The starting design is a 78-residue minibinder that lays its first strand along a strand of the target, a VOC family protein from Actinomycetota.

Target sequence: MLYYVSLNVSDIERSGSFYDAVLAPLGWRRQEDSPEVISWGMNRPALYITRSDASRPGFGKVSFPANSIPAVKASYESGLSNGGEPVAEPGAAPAHGGRSYAARLRDPDGYEVEIVSAPE

Starting binder sequence: MELPKLTKEQIEIAISYLDEELEKFDEKLKDDEKVNVAVIAFDKNGNLILPVNFDSDDATVKEVKKEIKKIKEKLKKQ

Folding the sequences together gives this model.
Amino acid sequence: MLYYVSLNVSDIERSGSFYDAVLAPLGWRRQEDSPEVISWGMNRPALYITRSDASRPGFGKVSFPANSIPAVKASYESGLSNGGEPVAEPGAAPAHGGRSYAARLRDPDGYEVEIVSAPE
Amino acid sequence: MELPKLTKEQIEIAISYLDEELEKFDEKLKDDEKVNVAVIAFDKNGNLILPVNFDSDDATVKEVKKEIKKIKEKLKKQ
């Protein structure tokens, strides 16, 4: 079964720029792109953002895998430059497993975004 | 909510993520607040392993926590 998720966002262009920045170093590209909906994935849409007039704060976490420590760092720095806020700087993340490496940002609507590189 | 079939290791990760978010809800949010809540994770191929997303206009933090606890129990039984 194919699953996808859609996050409600208050400003689709702002959030589009943020997720472009976070996801490009992870090998994700825009798949669908319209004034109301943008999606990203590697080979097919996996994450959507949808514009919502009923603006409510976003809460919780979206976690993306990275294939390397440099990808975690690049994703974090690019997200900060494109509307993200820092939550946890890139660093060792033993909560994700022994040699795991992670960073956290907050997206423009309040969702925490985590990028995690874990050994094979 | 319909959950993907996961490996044992992915189930442990998913439960850990849900527990982390439940603790944050207790620390930062009141039960009667209305928020959009996501607890979402992907594998290295870009496939969803945890697709929890609550964005209903009527959903309160209390209701979201209850549903998350149900999801945890489903994962433990998988």
């Amino acid at each position: 079964m194919l699953y996808y998720v859609s996050l409600n966002v208050s400003d689709i262009e702002r959030s589009g720029s943020f997720y472009d920045a976070v996801l490009a170093p992870l090998g994700w590209r825009r798949q669908e792109d319209s004034p109301e909906v943008i999606s990203w994935g590697m080979n097919r849409p996996a994450l959507y953002i949808t514009r919502s007039d009923a603006s409510r704060p976003g809460f919780g976490k979206v976690s993306f895998p990275a294939n390397s420590i440099p990808a975690v760092k690049a994703s974090y720095e690019s997200g900060l430059s494109n509307g993200g806020e820092p939550v946890a700087e890139p660093g060792a993340a033993p909560a994700h497993g022994g040699r795991s490496y992670a960073a956290r940002l907050r997206d423009p609507d309040g969702y925490e975004v985590e990028i995690v590189s874990a050994p094979e | 909510m319909e959950l993907p079939k996961l490996t044992k290791e992915q189930i442990e990760i998913a439960i850990s993520y849900l527990d982390e978010e439940l603790e944050k809800f207790d620390e930062k949010l009141k039960d009667d607040e209305k928020v959009n809540v996501a607890v979402i994770a992907f594998d290295k191929n870009g496939n969803l392993i945890l697709p929890v997303n609550f964005d209903s206009d009527d959903a309160t933090v209390k209701e979201v926590k209850k549903e998350i606890k149900k999801i945890k129990e489903k994962l433990k039984k998988q």

Binder Ala38, Ile40 and Phe42 make backbone hydrogen bonds with target Phe59, Lys61 and Ser63, and the Phe42 ring rests against target Trp28, Ala46, Leu47 and Phe64. The binder's first helix covers target Phe59 and Lys61, while its N-terminal tail lies against target Tyr3. All the structures here, and every gain or loss in binding, are computational estimates rather than measurements.

The first mutant is p.Ile40Val, which the model reckons a stronger binder than the starting design. Valine keeps both the packing against target Val5 and Val62 and the backbone bonds to Lys61 and Ser63. The contacts don't explain the gain, though a smaller β-branched side chain may fit more easily between the paired strands. This becomes the current lead.

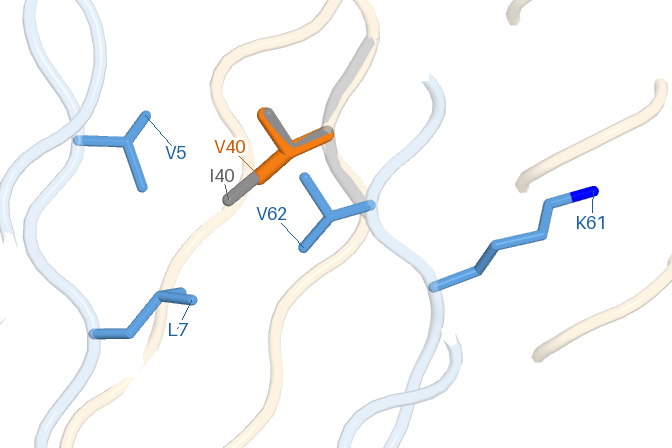
Binder p.Ile40Val beside target Val5, Leu7, Lys61 and Val62, with the old side chain in gray, the new one in orange and target residues in blue. Each close-up shows one of several predicted models, with close polar atoms joined by dashes; the text follows the consensus of the predictions, so the two can differ.

Combining p.Tyr17Trp and p.Glu21Asp in the helix is predicted to weaken binding greatly. Trp17 still lies on target Lys61 and Ser63, but lacks the tyrosine's hydrogen bonds to Ser63 and Glu114 and its contact with His96. Asp21 hydrogen-bonds to the target Gly60 backbone where glutamate packed, and binder Glu20 loses its salt bridge to target Arg104. Either substitution could be responsible.

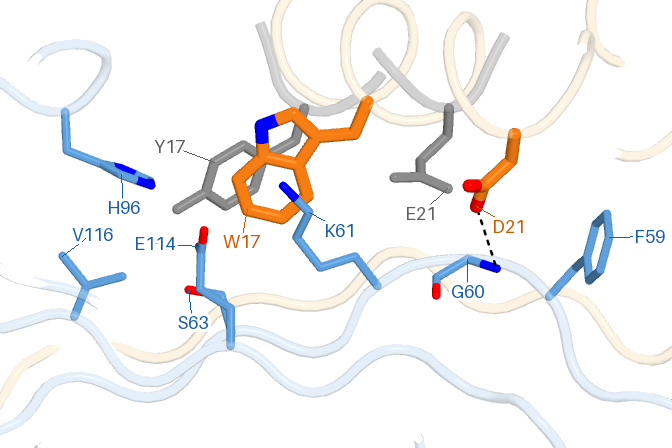
Binder p.Tyr17Trp and p.Glu21Asp with target Phe59, Gly60, Lys61, Ser63, His96 and Glu114.

With p.Glu12Lys and p.Leu48Val, the computed association is favored over the current lead. Position 12 has no stable contact with the target before or after. The shorter Val48, in a loop, stays on target Tyr3 and Tyr4 but lets go of Val5, and binder Lys44 gains a hydrogen bond to the target Ala118 backbone. The loop may settle better, though neither substitution is tested alone. Both are carried forward.

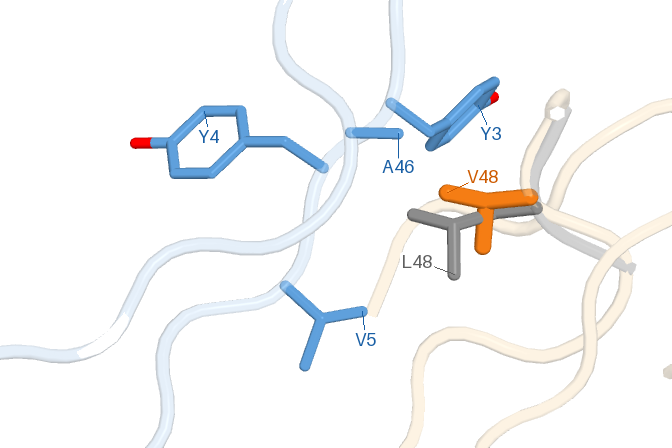
Binder p.Leu48Val with target Tyr3, Tyr4, Val5 and Ala46.

The mutant carrying p.Glu21Asp and p.Phe42Met is, by the model's reckoning, a much weaker binder than the current lead. Asp21 shifts from target Gly60 to Phe59. Met42 keeps target Trp28 and Phe64 and reaches Val5, but gives up Ala46 and Leu47. A flexible chain may fill this hydrophobic pocket less well than a flat ring, although Asp21 could also contribute.

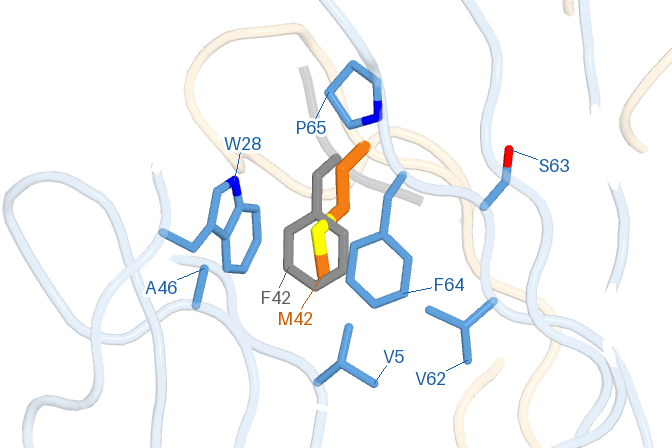
Binder p.Phe42Met with target Val5, Trp28, Ala46, Ser63 and Phe64.

Together, p.Leu3Arg and p.Phe25Tyr sharply weaken predicted binding. In the binder's tail, Arg3 packs against target Tyr3 but loses the backbone hydrogen bond that leucine made there. In the helix, Tyr25 sits on target Phe59 as phenylalanine did. Binder Asp55 also loses its hydrogen bond to target Asn8. A disturbed tail is plausible, but so is a cost from the added hydroxyl.

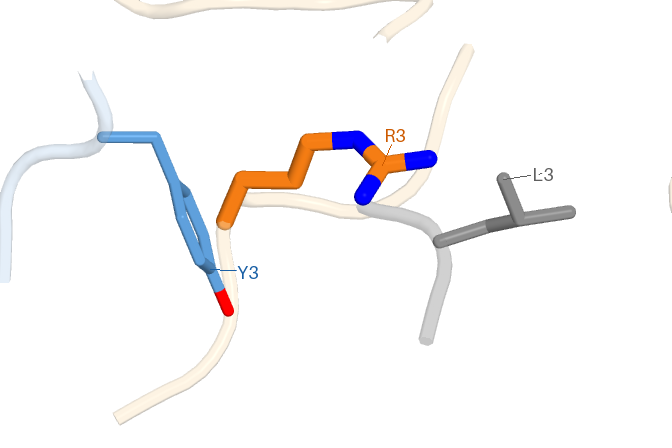
Binder p.Leu3Arg beside target Tyr3, with the old binder superimposed on the new pose.

For p.Ala38Ser, the modelled association is strongly disfavored relative to the current lead. Serine retains the backbone bonds to target Phe59 and Lys61 and the contact with Tyr111, and only the bond from binder Asp55 to target Asn8 goes. That hardly accounts for such a drop. My inference is that a hydroxyl is costly to bury in this largely nonpolar spot.

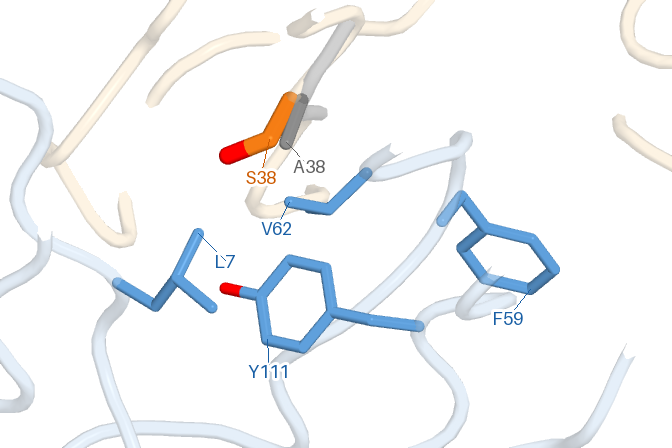
Binder p.Ala38Ser with target Leu7, Phe59, Val62 and Tyr111.

Next come p.Tyr17His, p.Phe25Pro, p.Ala41Met and p.Asp57Pro, giving a far weaker binder by the model's reckoning. It cannot be placed reliably, so the new contacts are unknown. Previously, Tyr17 lay on target Lys61, Ser63 and His96, Phe25 covered Phe59, Ala41 grazed Ser63, and Asp57 paired with Arg56. Proline in the helix is an obvious suspect, since it disrupts helical hydrogen bonding.

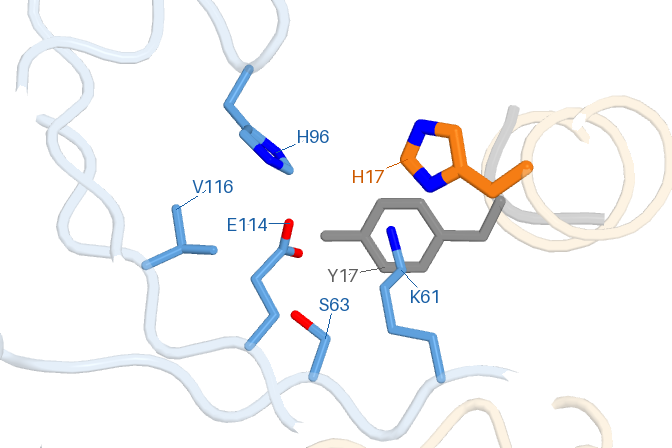
Binder p.Tyr17His, superimposed on the earlier design's pose, with target Lys61, Ser63, His96 and Glu114.

The set p.Leu3Tyr, p.Tyr17Leu, p.Val39Asp and p.Ser56Asp is predicted to weaken binding severely, leaving no dependable pose. The original residues touched target Tyr3, the Lys61 and Ser63 surface, the edge of Lys61, and Arg56, respectively. Aspartate is a poor strand former, so Asp39 may undermine the pairing strand, but the four effects cannot be separated.

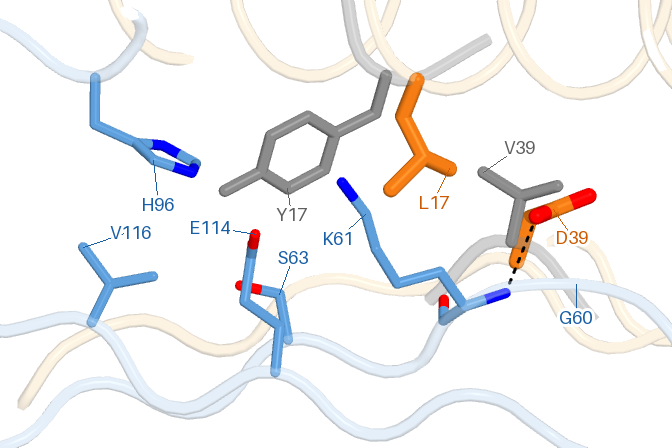
Binder p.Tyr17Leu and p.Val39Asp with target Gly60, Lys61, Ser63 and His96.

With p.Phe42Glu, p.Lys44Met, p.Asn45Trp and p.Pro51Phe, the computed association is heavily disfavored and the pose is uncertain. Asn45 and Pro51 only brushed target Met42 and Val5, whereas Lys44 packed on Pro65 and bonded to the Ala118 backbone. Swapping the Phe42 ring for a carboxylate at a hydrophobic pocket seems the likeliest problem.

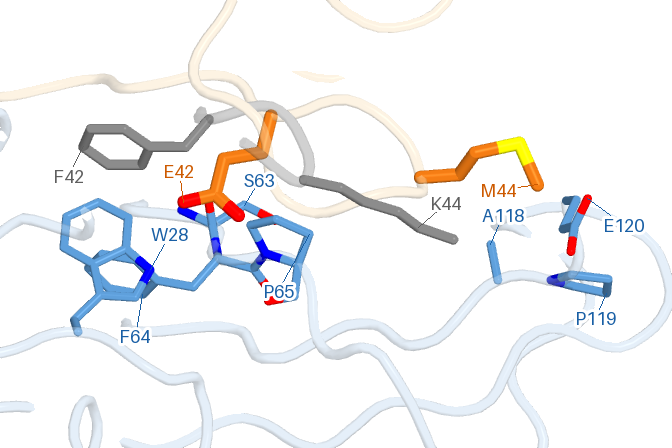
Binder p.Phe42Glu and p.Lys44Met, superimposed on the earlier design's pose, with target Trp28, Phe64, Pro65 and Ala118.

On its own, p.Glu21Trp makes a much weaker binder than the current lead in the model. The indole spreads beyond target Gly60 onto Phe59, Lys61 and Glu112. However, binder Asn36 loses its backbone bond to target Pro57 while picking up Asn8, and binder Lys44 loses its bond to Ala118. The bulk may nudge the binder out of position, and it also removes a negative charge near target Lys61.

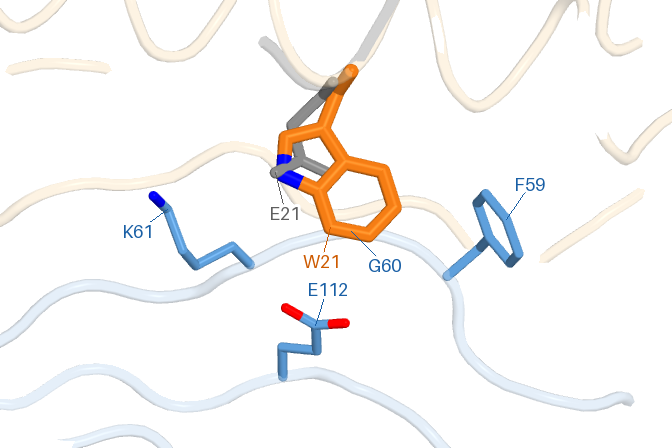
Binder p.Glu21Trp with target Phe59, Gly60, Lys61 and Glu112.

Restoring the starting residues with p.Val40Ile and p.Val48Leu weakens predicted binding. Ile40 makes the same contacts as valine, and Leu48 regains target Val5. Since Lys12 stays in place, the comparison supports the valines as a pair, and shows that an extra contact need not be an improvement.

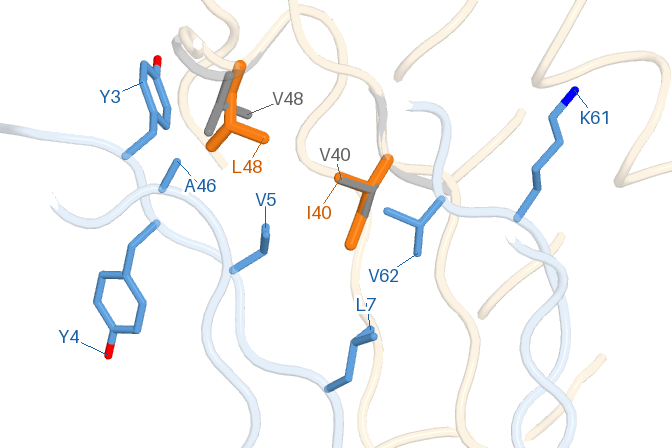
Binder p.Val40Ile and p.Val48Leu with target Tyr3, Tyr4, Val5 and Val62.

For p.Pro4Arg, the modelled association is far less favorable than the current lead's. Proline packed on target Tyr3, while arginine merely skims Met1. Binder Leu3 loses its backbone bond to target Tyr3, although Glu2 gains one, and binder Phe42 slips off target Leu47. Proline's rigid ring probably helps hold the tail in position.

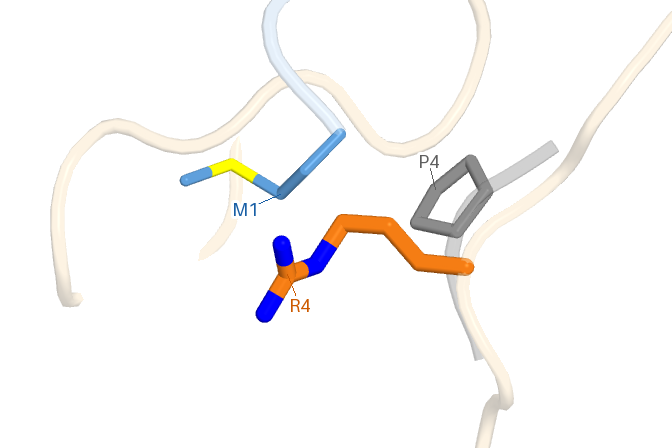
Binder p.Pro4Arg beside target Met1, with the old binder superimposed on the new pose.

The combination of p.Glu2Met, p.Pro4Leu, p.Lys24Glu and p.Phe42Pro is reckoned a far weaker binder, with no trustworthy placement. Glu2 had little contact, but Pro4 lay on target Tyr3 and Lys24 formed a salt bridge with target Glu112, which glutamate would be expected to repel. Proline at 42 lacks both the aromatic ring and a backbone NH for strand pairing. Several liabilities may add up here.

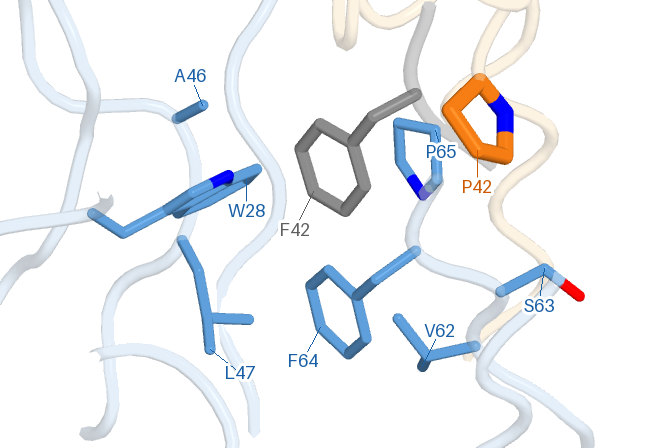
Binder p.Phe42Pro with target Trp28, Ala46, Leu47, Ser63 and Phe64.

Making p.Glu2Trp, p.Leu29Lys, p.Phe42Ser and p.Lys44Glu together greatly weakens computed binding. Trp2 stays peripheral, and Lys29 keeps leucine's contact with target Phe59. Ser42 hydrogen-bonds to target Ser63 but abandons the pocket and the backbone pairing. Glu44 loses the hold on target Pro65 and the bond to Ala118. The losses at 42 and 44 offer the most plausible explanation.

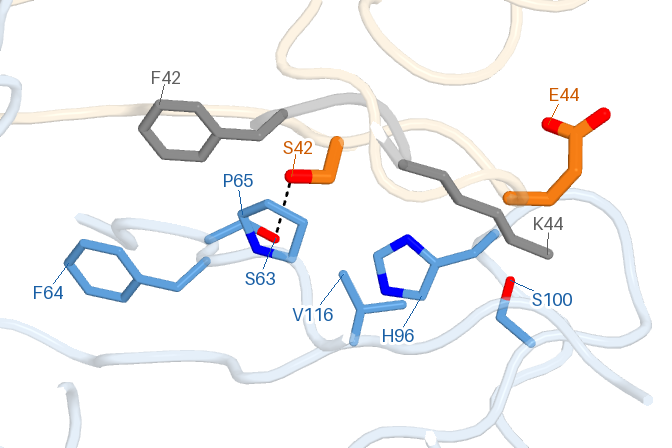
Binder p.Phe42Ser and p.Lys44Glu with target Ser63, Phe64, Pro65 and His96, with the old binder superimposed on the new pose.

With p.Tyr17Ile, p.Asn47Asp, p.Val52Ile and p.Asn53Ser, the predicted association is favored over the current lead. Ile17 gives up tyrosine's contacts apart from a light touch on target Lys61, against which binder Glu21 now packs. Asp47 turns a glancing contact with target Arg44 into a salt bridge. Ile52 just reaches target Val5, while Ser53 leaves Val5 but keeps the bond to the Ser6 backbone.

The salt bridge is an attractive explanation, though no substitution is isolated. Evidently the tyrosine's contacts are dispensable in this setting. All four substitutions go into the current lead.

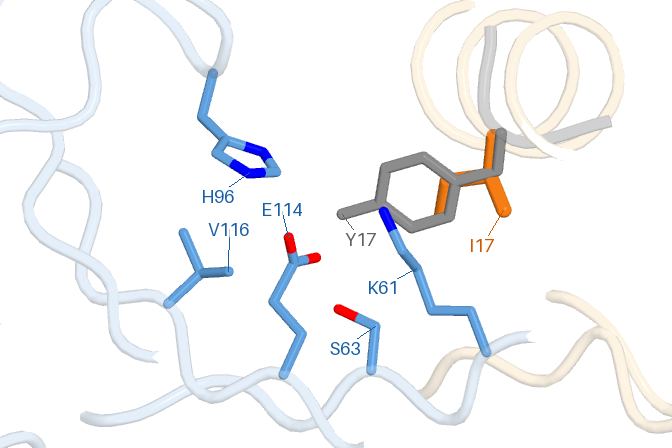
Binder p.Tyr17Ile with target Lys61, Ser63, His96 and Glu114.

By the model's reckoning, p.Pro4Met is a weaker binder than the current lead. Methionine still packs on target Tyr3, yet binder Leu3 loses its backbone bond to that residue, as it did with arginine at position 4. This suggests that proline contributes backbone shape as well as a nonpolar surface.

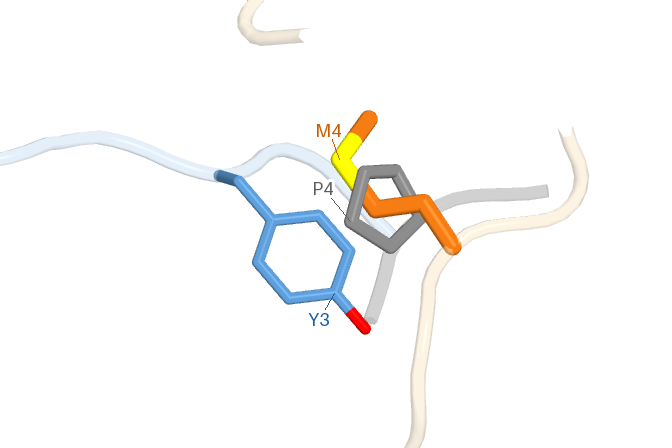
Binder p.Pro4Met beside target Tyr3.

The single substitution p.Phe42Trp is predicted to weaken binding substantially. Tryptophan keeps all of phenylalanine's partners and adds target Val62 and Pro65. Meanwhile binder Lys44 comes off target Pro65, and binder Val48 comes off Tyr4. The larger ring seems to crowd the pocket at the expense of the adjoining binder loop.

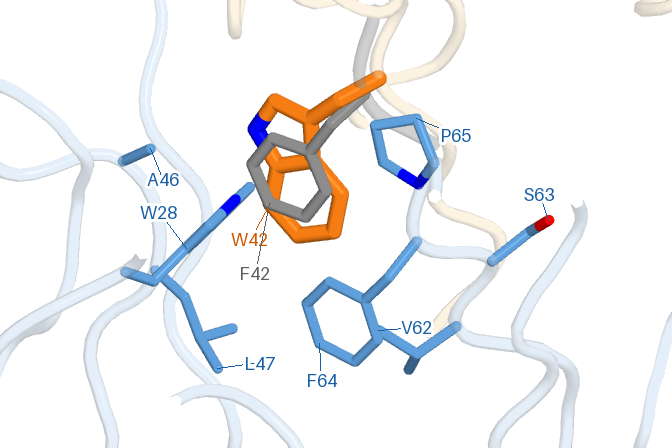
Binder p.Phe42Trp with target Trp28, Ala46, Leu47, Val62, Phe64 and Pro65.

For p.Asn36Tyr with p.Phe42Tyr, the modelled association is disfavored relative to the current lead. Tyr36 keeps the backbone pairing, packs on target Asn8, Ala54 and Arg56, and bonds to Ser52 in place of the Arg56 backbone. Binder Asp55 and Ser56 lose their contacts with those same Asn8 and Arg56 residues. Tyr42 bonds to the target Ala46 backbone but leaves Val5 and Leu47. Either tyrosine may displace more than it adds.

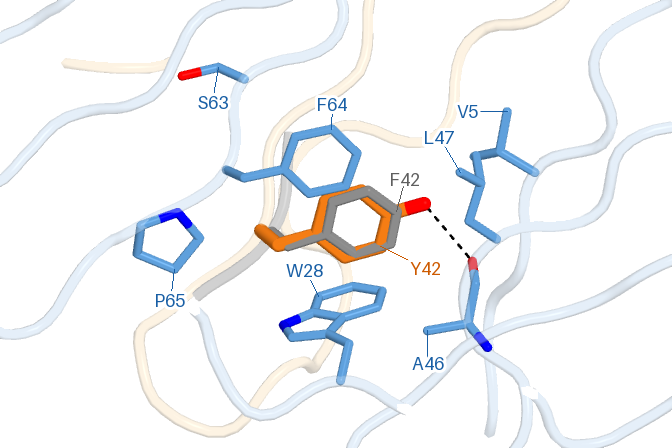
Binder p.Phe42Tyr with target Val5, Trp28, Ala46, Leu47 and Phe64.

The pair p.Val40Ile and p.Lys44Phe gives a much weaker binder in the model. Ile40 again matches valine's contacts. Phe44 packs on target Pro65, Ala66 and Asn67, but cannot replace lysine's hydrogen bond to the Ala118 backbone or its salt bridge with Glu120. Binder Val48 also loses target Tyr4. The missing charge probably matters, though isoleucine already fared worse than valine in the first comparison.

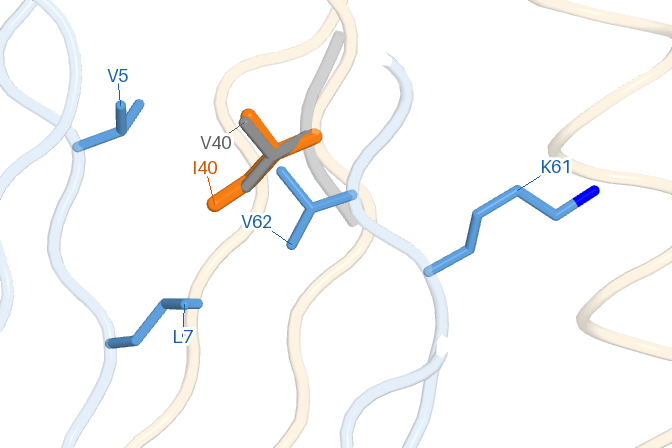
Binder p.Val40Ile with target Val5, Leu7, Lys61 and Val62.

The best design overall carries p.Glu12Lys, p.Tyr17Ile, p.Ile40Val, p.Asn47Asp, p.Leu48Val, p.Val52Ile and p.Asn53Ser. It is predicted to bind far better than the starting design, with a confidently modelled interface.

Final binder sequence: MELPKLTKEQIKIAISILDEELEKFDEKLKDDEKVNVAVVAFDKNGDVILPISFDSDDATVKEVKKEIKKIKEKLKKQ

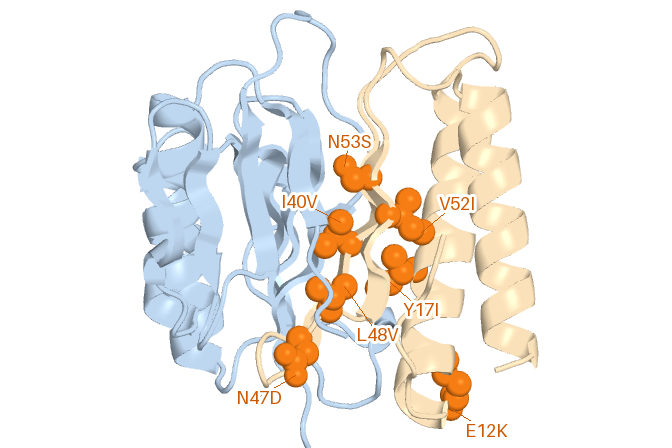
The whole final complex, with the target in pale blue, the binder in pale orange and side chains that differ from the start as orange spheres.

For this target, the predictions favor a binder that pairs its backbone with the stretch from target Phe59 to Ser63 and uses closely fitting nonpolar side chains there. That means alanine at binder position 38, valine at 40, and phenylalanine at 42 in the pocket around target Trp28 and Phe64. Single substitutions support each choice, against serine, isoleucine and tryptophan respectively. They also support Pro4 against target Tyr3, and glutamate over tryptophan at binder position 21.

Around that core, the favored design covers target Phe59 with Phe25 and Leu29 and sets a compact Val48 against target Tyr3 and Tyr4. It matches charges too, with binder Glu20, Lys24, Lys44 and Asp47 facing target Lys61, Glu112, Glu120 and Arg44, although none of these pairs is tested alone. The predictions argue against polar groups in the nonpolar core, a more flexible tail, and large rings that gain contacts while displacing their neighbors. With less certainty, they also discourage proline within the binding helix or strand.